Q: How does an antibody grip a site where acidic side chains, a lysine and a few hydrophobic residues all need different partners? The target is a bacterial DUF1330 domain-containing protein, and the binder is an antibody Fv.

The target sequence: MAKAYLISIYSEIHDTEKLKAYAADALPALQAHGATPLARGSEIVSKEGNKPLRAVVMEFDSMEAAKKAYGSEEYKGALAKLEGGVERQLFLIEGL

The starting design: VH: QITLKESGPTLVKPTQTLTLTCTFSGFSLDTKGIKASWIRQPPGKALEWLASINDNDKKRYNPSLKSRLTVTKDTSKNQVVLTMTNMDPVDTATYYCARERNGYFDYWGQGTLVTVSS VL: DIQMTQSPSSLSTSVGDRVTITCRASQDVGTYLAWYQQKPGKAPKLLIYDASTLQSGVASRFSGSGSGTDFTFTISSLQPEDVATYFCQQGYITAATFGQGTKLEIK

Modelled complex:
Amino acid sequence: MAKAYLISIYSEIHDTEKLKAYAADALPALQAHGATPLARGSEIVSKEGNKPLRAVVMEFDSMEAAKKAYGSEEYKGALAKLEGGVERQLFLIEGL
Amino acid sequence: QITLKESGPTLVKPTQTLTLTCTFSGFSLDTKGIKASWIRQPPGKALEWLASINDNDKKRYNPSLKSRLTVTKDTSKNQVVLTMTNMDPVDTATYYCARERNGYFDYWGQGTLVTVSS
Amino acid sequence: DIQMTQSPSSLSTSVGDRVTITCRASQDVGTYLAWYQQKPGKAPKLLIYDASTLQSGVASRFSGSGSGTDFTFTISSLQPEDVATYFCQQGYITAATFGQGTKLEIK
């Protein structure tokens, strides 16, 4: 069964208190569904395009597990805390 | 080749509304990833960011001044306009427009001193 | 908001001397820090962005370092034309904030 990855790339941060509150709840919510953090932070070496402010890579055992984690009530609660605080792309991608 | 030029009144009375225009040349305000920003500097004090407007007309304001500020863009004139209501003597400053990329201000206008006095 | 604290507030030194100015952010800004030069009556000029990257056309005697909350700006050998006020600025959050500045003079 192929792994899956939650990838988040931040382009703007408007409210650091909202981001902190989100992160404190989001990490445990995703880990409860088997997420393994692979990369998380702002130490980024940009090669092309605009440098992201922050990036996150989370690994799941499957796309089904990743979808379940994202749709969980715990994660939805975390998302509510973030509203309006950042601009980001967040997506799930299937591994090889 | 890239120039920014502020224009508007240099003297404003307390309670009046300030309107400043920045005219850009050498690039389009619709360039992806570019913001036009307003920054002020009271005499002898630190620079203070006021507002930004991006290529998609998305506006951001300094939270401490948000109720008094409006920024708009006219792409046909390559201009950005700042409006600041209810001016007070503490708002006396040099007002700059600047081009913003990735959170940094790489090109600045020469600035215009706005004095708020009776 | 993220407060930026510079030190020293002023500095008087000799041509050829090494100049060091520090900037501290009230919270982690990664490497999203810029340094500006401002001469009397002029707009600021961007010297360094992303903590250590020299802006095009800026002399190589200027340099920057640091990450997180503590940053350093250096002039390796002070020249007469470097008399100015220098500012740091964080670009991590939308509400950009600037240090109070360091006035640099020649003895």

A: It has to match each patch in turn. At the start, heavy Lys35 pairs with target Glu12, heavy Lys58 and Arg60 with target Glu87, and light Asp50 with target Lys51, while CDR-L3 lies against target Ile13 and His14. Numbering runs sequentially along each chain, not by an antibody scheme. All structures and outcomes here are computed, not measured. Each mutant is built on and compared with the reference, the best design so far.

Q: Is light Asp50Gln expected to enhance or reduce affinity?

A: It is expected to reduce it, so the start remains the reference. Light Asp50, in CDR-L2, forms a salt bridge with target Lys51, which neutral glutamine cannot do. The lost charge is a likely cause, though the mutant's structure is too uncertain to confirm it.

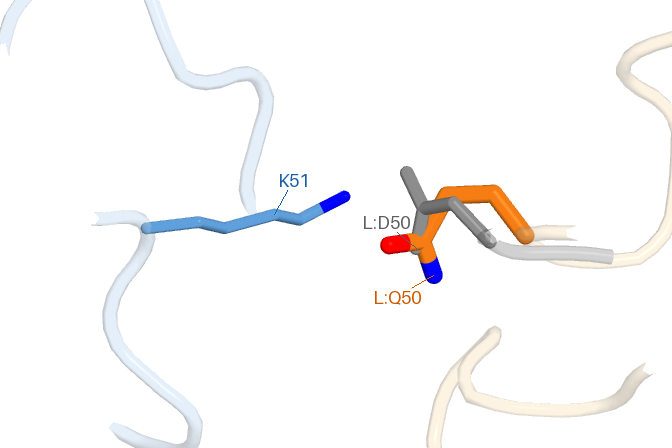
Light Asp50Gln beside target Lys51, with the old side chain gray, the new one orange and the target blue. Each close-up shows one of several predicted models, with close polar atoms joined by dashes; some don't hold up in repeat predictions, and the text doesn't count them.

Q: Should I prioritize light Tyr32Asn when choosing which binders to make?

A: Yes, predicted binding rises, and this becomes the reference. In CDR-L1, the tyrosine hydrogen-bonds to the backbone of target Lys51, Pro52 and Leu53 and rests against the lysine and leucine. Asparagine makes just a hydrogen bond to target Lys51, and light Gln27 stops packing against target Thr16. These losses do not explain the gain; perhaps the smaller residue fits more easily.

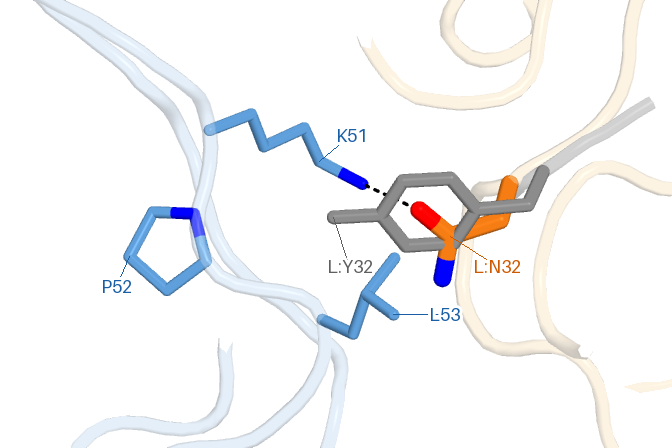
Light Tyr32Asn with target Lys51, Pro52 and Leu53.

Q: Is predicted binding lower or higher after heavy Arg60Tyr?

A: Neither; it is essentially the same, and the edit is not kept. The CDR-H2 arginine forms a salt bridge with target Glu87 and both packs against and hydrogen-bonds to target His14. Tyrosine keeps the packing and hydrogen-bonds to target Glu12 instead, apparently an even trade.

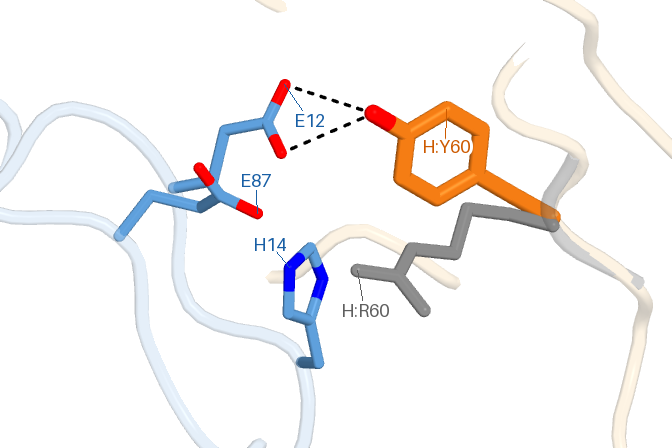
Heavy Arg60Tyr with target Glu12, His14 and Glu87.

Q: What would you anticipate from light Gly30Tyr/Thr31Gln?

A: A predicted improvement, and both edits join the reference. Where the glycine only grazes target Ser42 and Glu43, tyrosine packs against the serine. Glutamine exchanges the threonine's hydrogen bond to target Lys51 for bonds to the backbone of target Ser42 and Ile44.

Elsewhere, heavy Asn102 shifts its packing from target Asn50 to Lys51, and heavy Tyr104 gains a hydrogen bond to that lysine. Light Ser67 loses its bond to target Glu43, and light Ile93 its packing against target Ile13. Neither edit can take the credit alone.

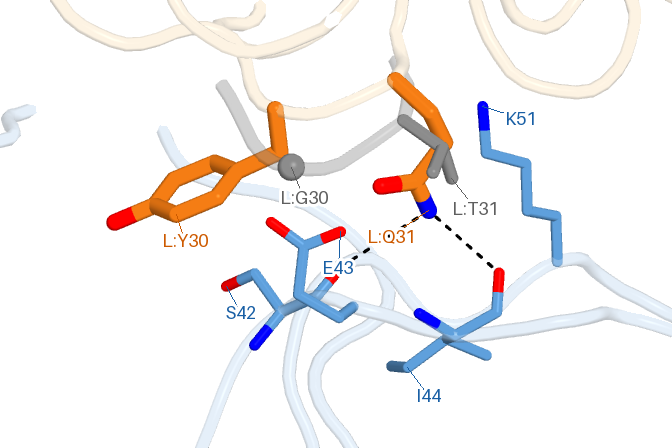
Light Gly30Tyr/Thr31Gln with target Ser42, Glu43, Ile44 and Lys51.

Q: Compared with the reference, does light Gln31Lys/Thr94His improve binding?

A: No, predicted binding declines, so both edits are dropped. Lysine gives up the glutamine's backbone bonds and merely brushes target Glu43. In CDR-L3, histidine keeps the main-chain bond to target Ile13 and lies against target Glu12 and His14, but loses the threonine's other hydrogen bonds, to target Ile13 and His14. A new salt bridge from heavy Arg60 to target Glu12 and packing of light Ile93 against target Thr16 apparently do not compensate. Either edit could be responsible.

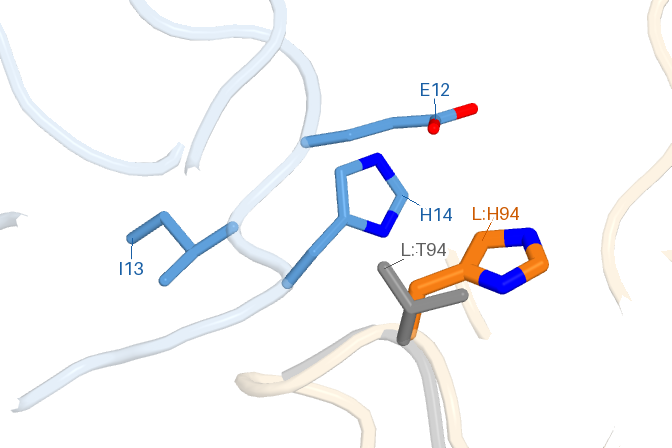
Light Thr94His with target Glu12, Ile13 and His14.

Q: On the present reference, is heavy Arg60Tyr expected to enhance or reduce affinity?

A: It is expected to enhance it, and it is carried forward. The tyrosine now lies against target Glu12, His14 and Glu87, and a hydrogen bond to the last replaces the salt bridge. Light Ile93 regains target Ile13, and light Thr94 adds a hydrogen bond to target Glu12. Only light positions 30 and 31 differ from the earlier mutant with this edit, so they may alter how the whole Fv sits.

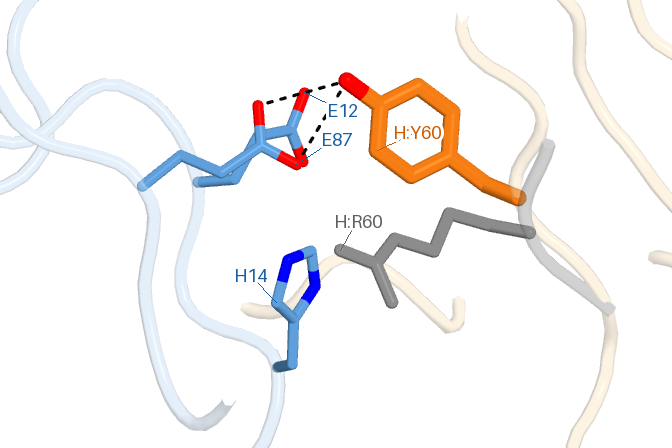
Heavy Arg60Tyr with target Glu12, His14 and Glu87.

Q: Should I prioritize light Tyr30Thr/Gln31Trp?

A: No, predicted binding falls sharply. Threonine still packs against target Ser42. The glutamine, which in this reference only skims target Ser42, Glu43 and Ile44, gives way to a tryptophan pressed against the latter two, and heavy Tyr60 loses its packing against target Glu12. The bulky indole may displace the binder, but the edits cannot be separated.

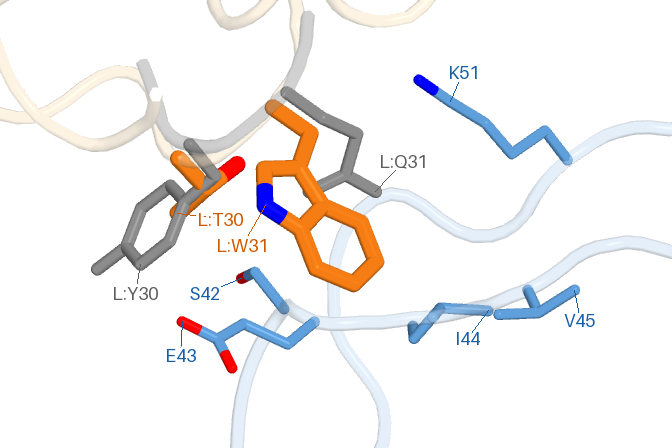
Light Tyr30Thr/Gln31Trp with target Ser42, Glu43, Ile44, Val45 and Lys51.

Q: Is binding lower or higher after heavy Tyr104Trp/light Tyr92Asp?

A: Far lower, by prediction. Heavy Tyr104, in CDR-H3, hydrogen-bonds to target Lys51, and light Tyr92 covers target Ile13 and Thr16. Neither replacement can be placed reliably. Losing the hydroxyl at one position or putting a charge on a hydrophobic patch at the other could each be costly.

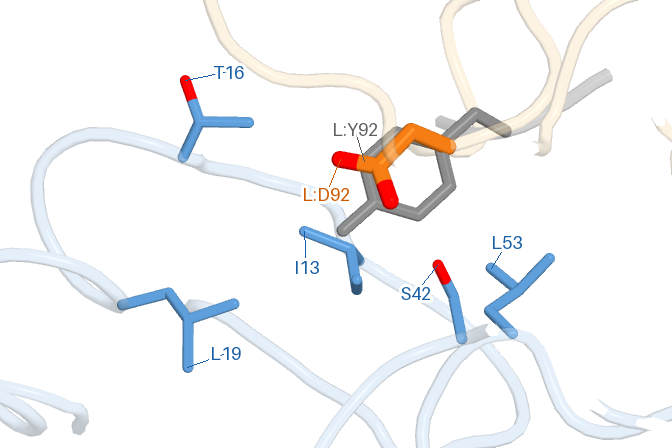
Light Tyr92Asp with target Ile13, Thr16, Leu19, Ser42 and Leu53.

Q: What outcome would you anticipate for heavy Tyr60Thr?

A: A decline in modelled binding. Threonine scarcely reaches target His14 and loses the tyrosine's contacts with both target glutamates. The contacts of light Ile93 with target Ile13 and light Thr94 with target Glu12 also go, suggesting that the ring helps seat CDR-L3.

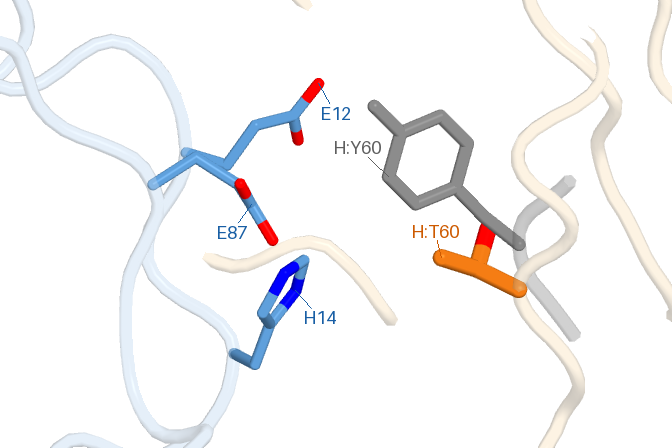
Heavy Tyr60Thr with target Glu12, His14 and Glu87.

Q: Does the heavy Lys58Ser mutant bind better than the reference?

A: No, predicted binding is on a par, and the lysine stays. Its salt bridge from CDR-H2 to target Glu87 disappears, and serine finds no lasting contact. The bridge seems dispensable, perhaps because heavy Tyr60 also engages that glutamate.

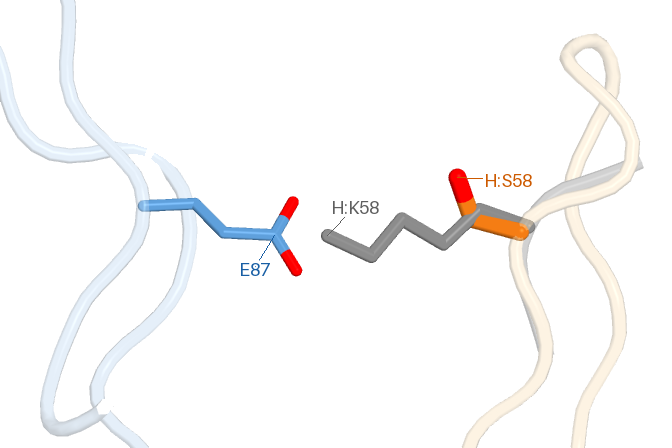
Heavy Lys58Ser with target Glu87.

Q: Is heavy Tyr60Lys/light Asn32Asp expected to enhance or reduce affinity?

A: It is expected to reduce it greatly. Of the tyrosine's contacts, lysine retains only the packing against target His14. Aspartate turns the asparagine's hydrogen bond to target Lys51 into a salt bridge, while hydrogen bonds from light Gln27 to target Thr16 and light Thr94 to target Glu12 vanish. The blame cannot be divided, but charges that look complementary are evidently not enough.

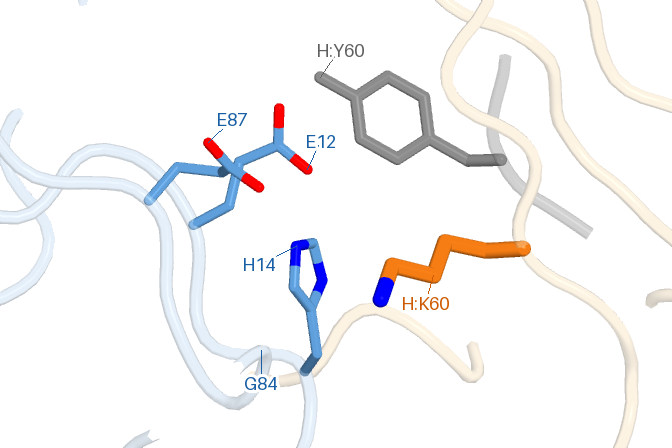
Heavy Tyr60Lys with target Glu12, His14, Gly84 and Glu87.

Q: Does light Tyr30Phe deserve priority?

A: Not particularly; predicted binding is unchanged, and the tyrosine stays. Either ring rests against target Ser42, and light Gln31 recovers a hydrogen bond to that residue's backbone. The tyrosine's hydroxyl appears to add little.

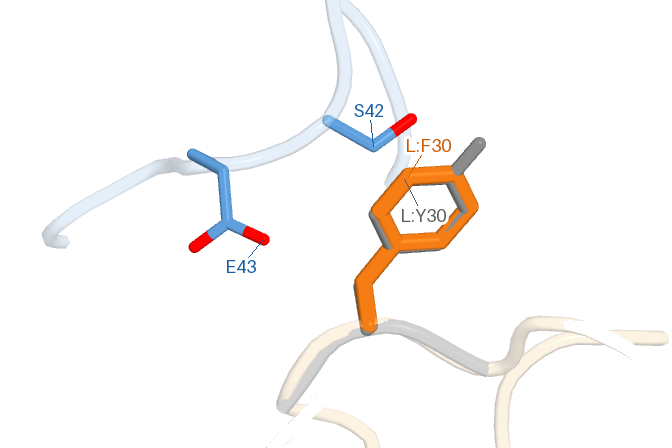
Light Tyr30Phe with target Ser42 and Glu43.

Q: Is binding lower or higher after light Asp50Glu?

A: Neither; it is computed to be about the same, so the reference stands. Glutamate preserves the salt bridge with target Lys51 and adds packing against it, while heavy Tyr104 loses its bond to that lysine. Set beside the glutamine mutant, this suggests that charge matters more here than length.

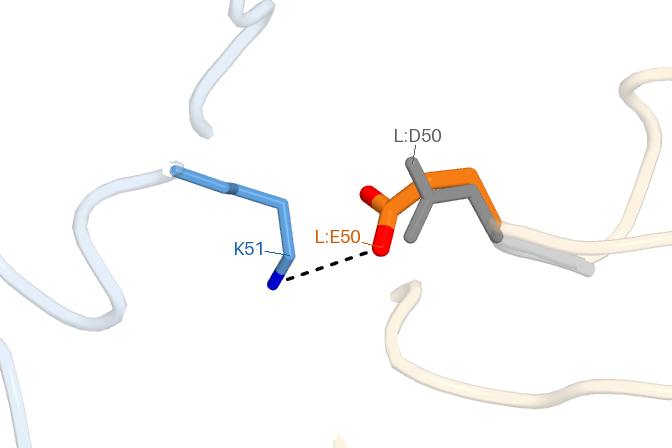
Light Asp50Glu with target Lys51.

Q: What would you expect from light Gly91Ala?

A: Essentially no change in predicted binding, so it is not adopted. Both glycine and alanine at this CDR-L3 position make only glancing contact with target Leu53. Light Gln31 gains packing against target Lys51 as heavy Tyr104 loses its hydrogen bond there. A methyl group seems tolerated but unrewarded.

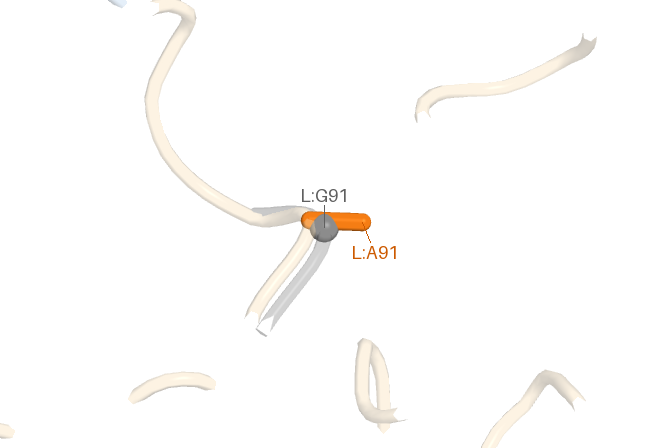
A close view of light Gly91Ala.

Q: Against the reference, does light Tyr92Ile improve binding?

A: No, predicted binding declines steeply. Isoleucine keeps the tyrosine's contact with target Ile13 but not with target Thr16. Light Gln31 gains a bond to the backbone of target Ser42, and heavy Tyr104 loses its bond to target Lys51, but both shifts also occur in neutral mutants. The likelier cause is the loss of the broad ring.

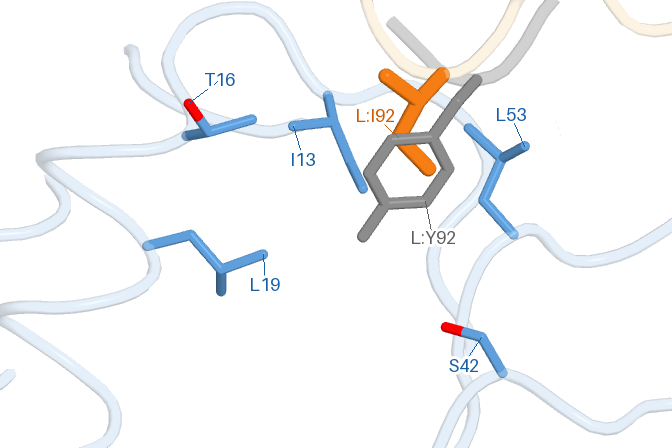
Light Tyr92Ile with target Ile13, Thr16, Leu19, Ser42 and Leu53.

Q: Is heavy Tyr60Gln expected to enhance or reduce affinity?

A: It is expected to reduce it by a wide margin. Glutamine lies against target His14 but misses target Glu12 and Glu87. Light Gln27, Ile93 and Thr94 also lose contacts with target Thr16, Ile13 and Glu12, respectively. A flexible polar side chain apparently cannot stand in for the ring.

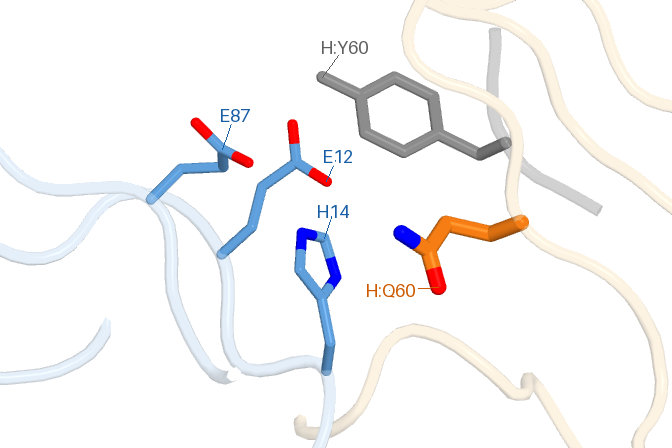
Heavy Tyr60Gln with target Glu12, His14 and Glu87.

Q: Which design comes out best overall?

A: The one carrying light Gly30Tyr/Thr31Gln/Tyr32Asn and heavy Arg60Tyr. It is predicted to bind far better than the start, and its interface is modelled with confidence.

Its sequence: VH: QITLKESGPTLVKPTQTLTLTCTFSGFSLDTKGIKASWIRQPPGKALEWLASINDNDKKYYNPSLKSRLTVTKDTSKNQVVLTMTNMDPVDTATYYCARERNGYFDYWGQGTLVTVSS VL: DIQMTQSPSSLSTSVGDRVTITCRASQDVYQNLAWYQQKPGKAPKLLIYDASTLQSGVASRFSGSGSGTDFTFTISSLQPEDVATYFCQQGYITAATFGQGTKLEIK

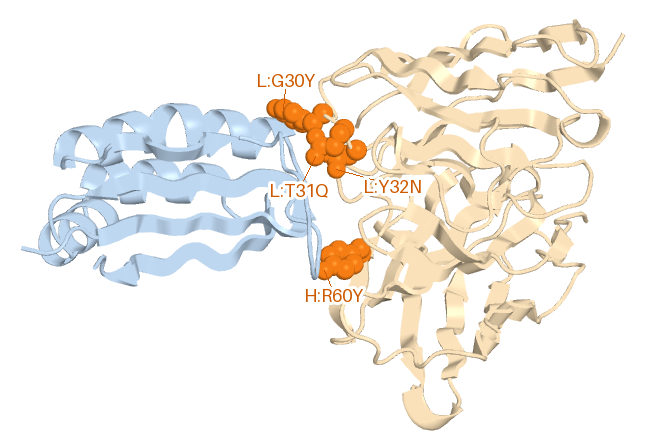
The whole final complex, with the target pale blue, the binder pale orange and the side chains that differ from the start as orange spheres.

Q: What does this target want from a binder?

A: The predictions favor tyrosine at heavy 60, spanning target Glu12, His14 and Glu87, and at light 92, covering target Ile13 and Thr16. The advantage at heavy 60 appears only once light Tyr30 and Gln31 are present, a pair that sits by target Ser42; phenylalanine serves about as well at light 30.

Around target Lys51, they favor either acid at light 50 and asparagine over tyrosine at light 32. The best design also keeps light Thr94 hydrogen-bonded along target Glu12 to His14, heavy Lys35 paired with target Glu12, and heavy Asn102 and Tyr104 on target Lys51, though no mutant isolates their worth. The salt bridge from heavy Lys58 looks optional.

The predictions argue against neutralizing light 50, against isoleucine at light 92, and against threonine or glutamine at heavy 60. Lysine or tryptophan at light 31 and new charges at heavy 60, light 32 or light 92 also call for caution, though that evidence comes only from paired edits.